# Editing a minibinder against a Paenibacillus GreA/GreB-domain protein

The surface that this binder covered was a patchwork of strands, loops and short helical segments, where prolines and other nonpolar side chains lay beside acidic ones. It belonged to a Paenibacillus protein containing a transcription elongation factor GreA/GreB C-terminal domain.

Target sequence: MNPSFGRGARTQLINQLLYFDEQSSAFLDDFCPQQGKERVNLEKFIEQYTAVLERLLAQDEVQFMQSLYSKVLIGSSVKVKYDDDGLEETFTIVFPTLTAPDKNYVSFLSPMGRQLLLATSGAVLTIEIPAGSFTVTIEEVKYACSGEFTKTG

Starting binder, 63 residues: NEEEELIIKILEEYFEETGEEPDEDELREIFEEYGFSGFPSVDDFIVEIRQIFRAIKLKKKKQ

Here is the predicted structure of the unmutated complex.
């Protein structure tokens, strides 16, 4: 049923891997230009993410497709349930230039996006933000093919 | 960082004074007036606002 979806998702994730391999310094210069602990932490976060992509892309198609429904990636749609009131909300994790409040597109660099990235479906997370914290449950993960970055570097 | 703390304080005072969350236009005005060293763009600030207010409201329930 979905071989073109699987190829499209795989291609998009390969392009992310190539982008970070070739352009990580330029990305860091754009989004965390000051040297220091924060830049080092972002660099390590990107390395962690790309290591996960390499493992996912090495899987066969069945396992790869299963991963798209279980692990939050840049381009995933993520339904969360807020434990305090039971409300549900869906976020789409995107590159920073694609943040869109009206679509609930959150950057993987934002506090919410950072903490959702690489989470597993079913996980319970404590989300920490400057104003405090709250607990969510990851109800559903799927790849929404929203993992593009700016056209050409 | 201190600048994020300032923005959060402004939002808390807004909510205490009005009982409402600012709308998107008001958030853009707050960003413009007070600056934004802690967020890379106004859109990143706006998309996070509901989570910020969730945390603010949870603190008030405990009090």
């Amino acid at each position: 049923m979905n071989p073109s979806f699987g190829r499209g998702a795989r291609t998009q994730l390969i392009n992310q891997l190539l982008y970070f391999d070739e352009q990580s310094s330029a990305f860091l210069d754009d989004f965390c230009p000051q040297q220091g602990k924060e830049r080092v932490n972002l660099e390590k976060f990107i390395e962690q993410y790309t290591a996960v992509l390499e493992r996912l892309l090495a899987q066969d198609e069945v396992q790869f497709m299963q991963s798209l429904y279980s692990k939050v990636l840049i381009g995933s749609s993520v339904k969360v349930k807020y434990d305090d009131d039971g409300l549900e909300e869906t976020f789409t994790i995107v590159f920073p230039t694609l943040t869109a409040p009206d679509k609930n597109y959150v950057s993987f660099l934002s506090p919410m996006g950072r903490q959702l990235l690489l989470a597993t479906s079913g996980a319970v997370l404590t989300i920490e933000i400057p104003a405090g914290s709250f607990t969510v449950t990851i109800e559903e993960v799927k790849y929404a093919c929203s993992g593009e970055f700016t056209k050409t570097g | 960082n201190e600048e994020e703390e300032l923005i959060i304080k402004i939002l808390e005072e807004y909510f205490e004074e009005t009982g409402e969350e600012p709308d998107e236009d008001e958030l853009r005005e707050i960003f413009e007036e007070y600056g934004f060293s802690g967020f890379p763009s106004v859109d990143d600030f706006i998309v996070e606002i509901r989570q910020i207010f969730r945390a603010i409201k949870l603190k008030k329930k405990k009090q």

The binder laid its third helix across the target, from T99 and P101 to D84 and F134, while its first helix touched the target's P130 and A131. Each round edited the current lead, initially this starting design, and was compared with it. All structures and outcomes here were predicted by a model, not measured.

## Round 1: E48→D/R50→Y/I52→V

The predicted binding outcome for E48→D/R50→Y/I52→V, against the starting design, was a large loss. In helix 3, E48 had hydrogen-bonded to the target's S110 and M112 backbone, R50 had salt-bridged to target E89, and I52 had packed on target I129. The variant could not be placed reliably. Shorter side chains and a lost positive charge were all plausible causes.

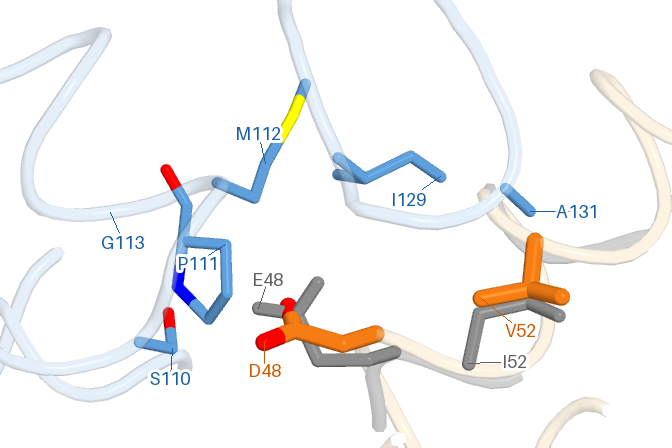
E48→D and I52→V near target S110, M112 and I129, with old side chains gray, new ones orange and target residues blue. In every panel, a dashed line is a polar contact in that particular model; a bond that most other predictions lack is treated as absent in the text.

## Round 2: V47→L/E48→N

Predicted binding after V47→L/E48→N was stronger. L47 kept valine's packing on the target's P101 and V106 but left T99, while N48 gave up glutamate's hydrogen bonds and only grazed the surface. Binder R50 gained packing on target P101, and binder I52 on target P130. A shift toward nonpolar contact may have helped, although binder Q51 left target F91. This variant became the current lead.

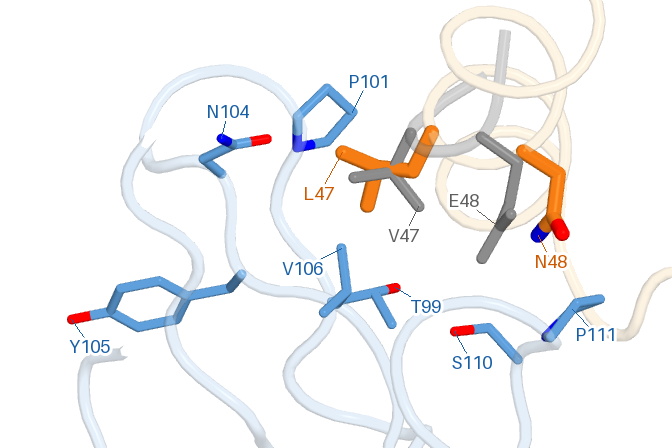
V47→L/E48→N beside target P101, V106, S110 and P111.

## Round 3: E4→D/L47→V

It seemed that E4→D/L47→V left predicted affinity about where it was. In helix 1, D4 packed on the target's P130 as glutamate had. V47 regained target T99, while binder I52 lost target P130. Either aliphatic residue apparently suited position 47, hinting that E48→N had mattered in round 2. Neither edit was kept.

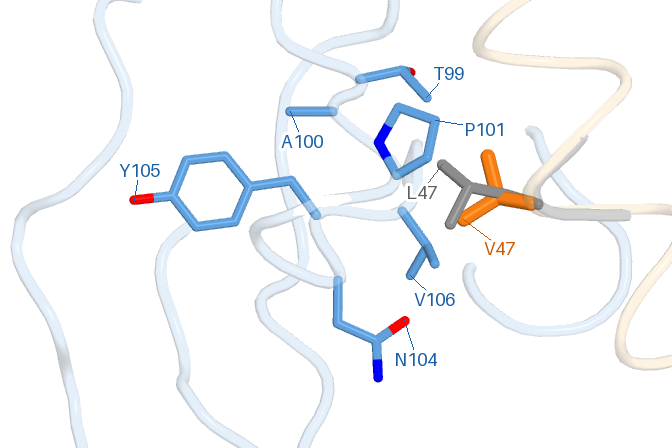
L47→V beside target T99, P101 and V106.

## Round 4: I8→W/R50→V/R54→I

I8→W/R50→V/R54→I probably impaired binding severely, according to the model. I8 had packed on the target's P130 and A131, and R50 had hydrogen-bonded to its N104 and P101 backbone. R54 had lain against target Y82 and F134 while salt-bridging to D84 and D85. No dependable binding position emerged, perhaps because valine and isoleucine could supply neither arginine's reach nor its charge.

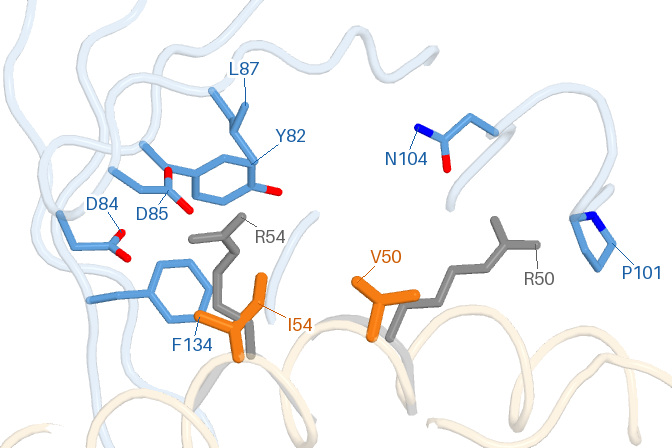
R50→V and R54→I, laid onto the earlier design's pose, near target D84, D85, P101 and N104.

## Round 5: D44→Y/L58→I

This round examined D44→Y/L58→I, and predicted binding was diminished. D44, in helix 3, had only skimmed the target, whereas Y44 packed on its P111 and P130. I58 kept leucine's contacts with target D84 and F134. Binder A55 gained target I129, but binder R50 and I52 lost their proline packing, so the tyrosine may have gained its contacts at their expense.

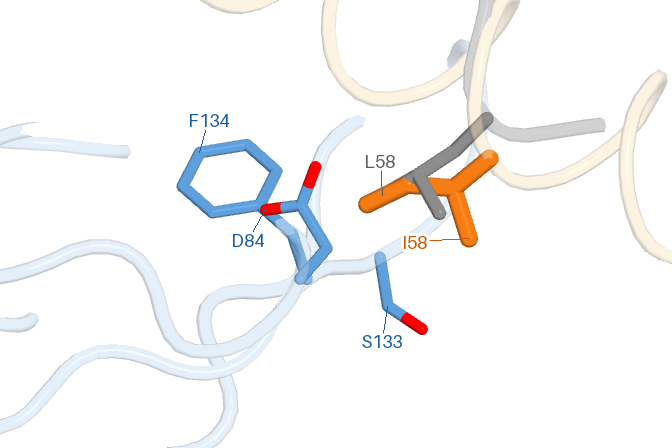
L58→I beside target D84 and F134.

## Round 6: R54→W/K61→D

Relative to the current lead, R54→W/K61→D was a heavy loss in predicted binding. The model found no convincing placement. Tryptophan could not reproduce R54's salt bridges to the target's D84 and D85, and K61, which had brushed target D84, became an acid itself. Both changes plausibly made helix 3 a poorer match for this acidic loop.

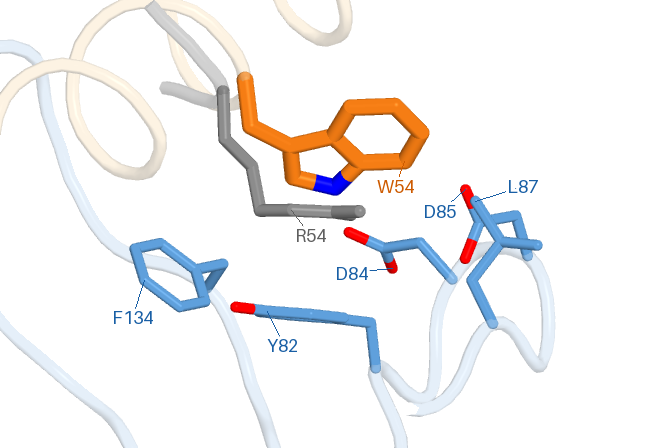
R54→W among target Y82, D84, D85 and F134.

## Round 7: Q51→E/L58→Y

Binding after Q51→E/L58→Y was computed to be much weaker. Q51 had hydrogen-bonded to the target's Y82 and packed on its M112, I129 and F134, while L58 had rested on its D84 and F134. The variant's position was uncertain. Placing a charge among nonpolar groups may have been costly, as may the added bulk at 58.

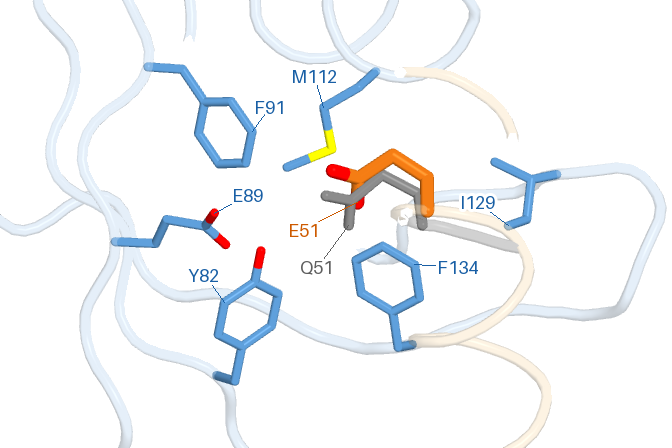
Q51→E among target Y82, M112, I129 and F134.

## Round 8: E4→D/I52→M

E4→D/I52→M appeared to leave predicted affinity higher. D4 still touched the target's P130. M52 retained isoleucine's packing on target I129 and P130 and added A131, and P40, in a binder loop, met target F31. Because E4→D had been part of a neutral pair in round 3, the longer, flexible methionine seemed the likelier contributor. Both edits entered the current lead.

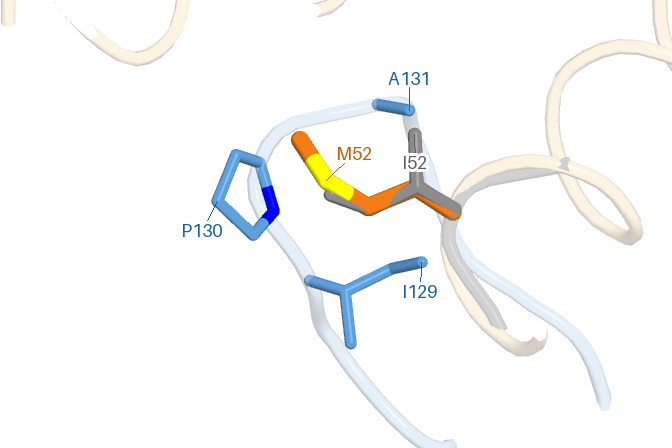
I52→M against target I129, P130 and A131.

## Round 9: D44→R/R54→N

In the prediction, D44→R/R54→N probably did great harm to binding. D44 had made only glancing contact with the target's T99, S107 and S110. Asparagine at 54 was short and neutral, ill suited to replacing arginine's salt bridges with target D84 and D85. That seemed the likelier problem, but without a trustworthy placement R44 could not be cleared.

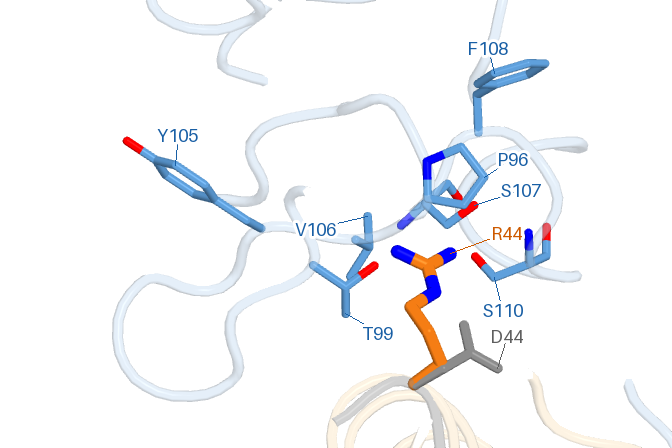
D44→R, laid onto the earlier design's pose, near target T99, S107 and S110.

## Round 10: E24→D/R50→Y/Q51→R

Next came E24→D/R50→Y/Q51→R, which sharply diminished predicted binding. E24, in helix 2, had scarcely reached the target's P101. R50 had hydrogen-bonded to that proline's backbone, and Q51 had packed on target M112 and F134. As with the earlier tyrosine at 50 and charge at 51, the binder could not be positioned with confidence, so either might have been responsible.

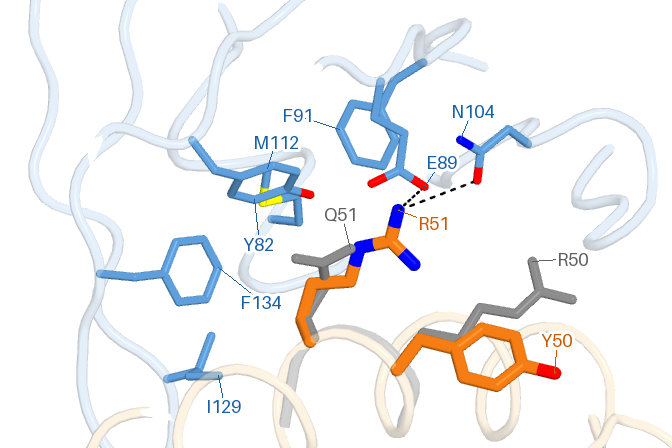
R50→Y and Q51→R near target Y82, N104, M112 and F134.

## Round 11: L47→V/A55→V/K59→S

The computed outcome for L47→V/A55→V/K59→S was a loss of binding relative to the current lead. V47 again picked up the target's T99. V55 kept alanine's contacts with target I129, A131 and G132 and added F134. S59, however, lost lysine's hydrogen bond to the target's A131 backbone. That loss, or crowding at 55, may have outweighed the extra packing.

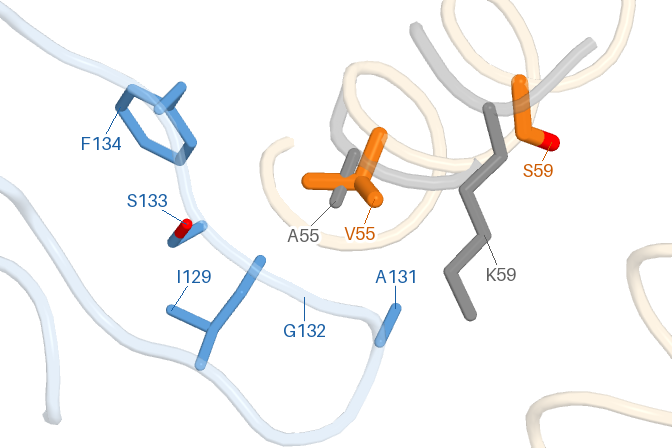
A55→V and K59→S near target I129, A131, G132 and F134.

## Round 12: D4→N/I8→L/K59→H

Predicted binding after D4→N/I8→L/K59→H was weaker. N4 stayed on the target's P130, but L8 let go of that proline and held only A131. H59, like serine before it, made no lasting contact. This suggested that position 59 needed a long hydrogen-bond donor to reach the target backbone, though the reduced helix 1 packing could also have contributed.

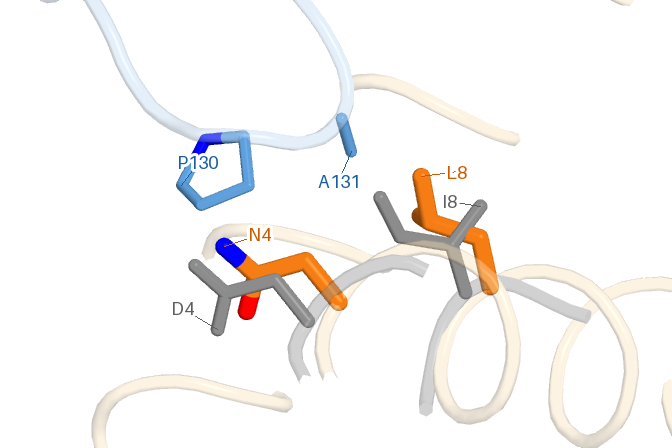
D4→N and I8→L beside target P130 and A131.

## Round 13: E24→D/L58→I/K59→R

It seemed that E24→D/L58→I/K59→R raised predicted affinity. D24 remained marginal at the target's P101, I58 still packed on its D84 and F134, and R59 preserved the hydrogen bond to its A131 backbone. These unchanged contacts did not explain the gain, although arginine fitted the idea of a long donor at 59. All three edits were carried forward.

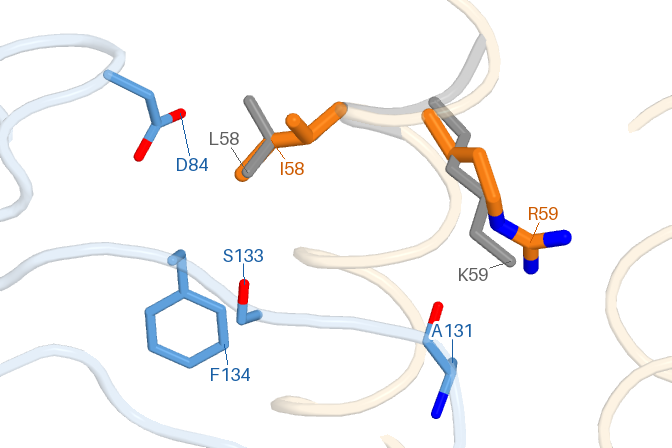
L58→I and K59→R near target D84, A131 and F134.

## Round 14: P40→F/I49→A

P40→F/I49→A probably improved binding, the model indicated. From its loop, P40 had touched only the target's F31, whereas F40 also packed on its L109. Position 49, in helix 3, had no stable target contact as either residue. The aromatic ring's wider nonpolar coverage was the natural explanation, though alanine could have acted through the binder's fold. The pair joined the current lead.

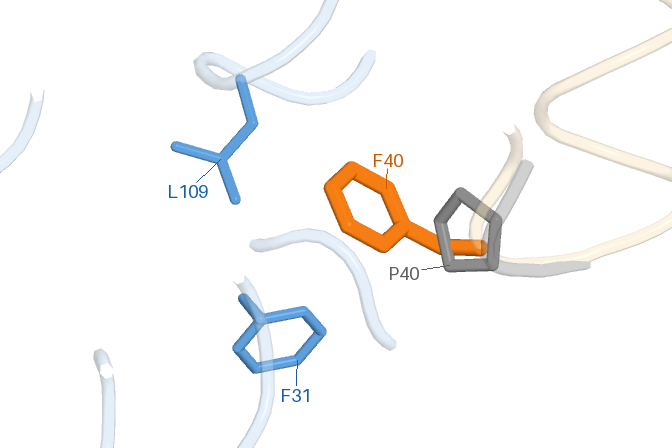
P40→F against target F31 and L109.

## Round 15: D4→G/D44→T/Q51→M

This round tested D4→G/D44→T/Q51→M, and predicted binding was reduced. G4 lost the target's P130, and T44 remained peripheral. M51 kept target M112 and F134 and added F91, but forfeited glutamine's hydrogen bond to target Y82. Binder F40 also left target L109. The added packing apparently did not repay these losses.

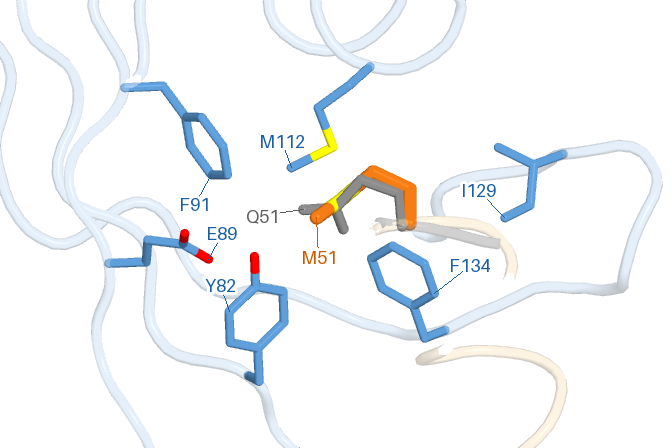
Q51→M among target Y82, F91, M112 and F134.

## Round 16: I8→F/R54→M

Against the current lead, I8→F/R54→M was a large predicted loss. F8 held the target's A131 but not P130. M54 kept arginine's packing on target Y82 and F134 without its salt bridges, and binder K62 paired with target D84 instead. Binder Q51 lost target F134, and binder M52 lost target I129. Packing alone seemed insufficient at 54, though F8 may have shared the blame.

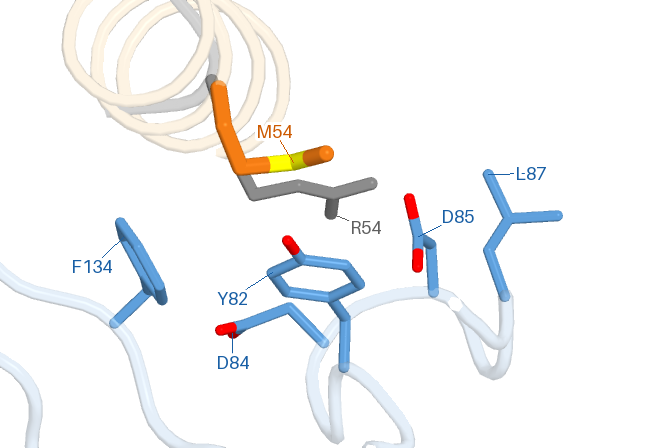
R54→M among target Y82, D84, D85 and F134.

## Round 17: Y14→R/D44→Y

Predicted binding after Y14→R/D44→Y was about the same. Position 14, in helix 1, stayed off the interface. Y44 packed on the target's S107 and S110, which aspartate had merely grazed, rather than on the prolines it met in round 5. Contact with these small polar residues seemed to add little, and neither edit was kept.

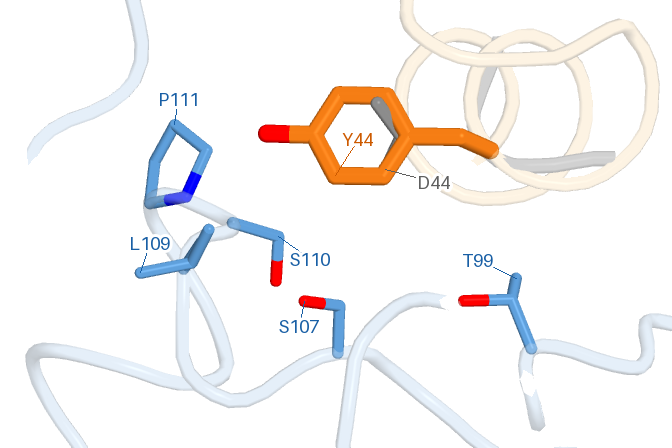
D44→Y beside target S107 and S110.

## The resulting design

The best design came from round 14 and carried E4→D/E24→D/P40→F/V47→L/E48→N/I49→A/I52→M/L58→I/K59→R. It was predicted to bind far better than the start, with a confidently modelled interface.

Final sequence: NEEDELIIKILEEYFEETGEEPDDDELREIFEEYGFSGFFSVDDFILNARQMFRAIKIRKKKQ

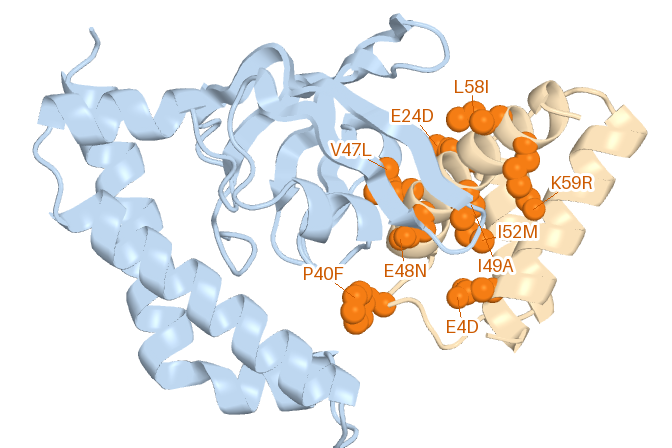
The final complex, with the target pale blue, the binder pale orange and side chains that differ from the start as orange spheres.

## What this target wanted from a binder

The predictions favored a helix 3 that combined nonpolar packing with well-placed polar groups. R54 had the strongest support, matching both the target's aromatic Y82 and F134 and its acidic D84 and D85. Every variant replacing it fared far worse, though each carried other edits. The target's P101 backbone, Y82 and A131 backbone were best served by binder R50, Q51 and arginine or lysine at 59, respectively.

For packing, the predictions favored leucine or valine at 47 against the target's P101 and V106, with binder D43 and I46 also on P101. They favored binder M52 and a small A55 along target I129 and A131, binder I58 on target F134, and binder F40 over target F31 and L109. In helix 1, I8 and a side chain at 4 covered target P130.

The changes to avoid, on these predictions, were replacing R50 or R54, putting a charge at 51, shortening 59, and substituting I8. Extra contacts from position 44 brought no predicted benefit.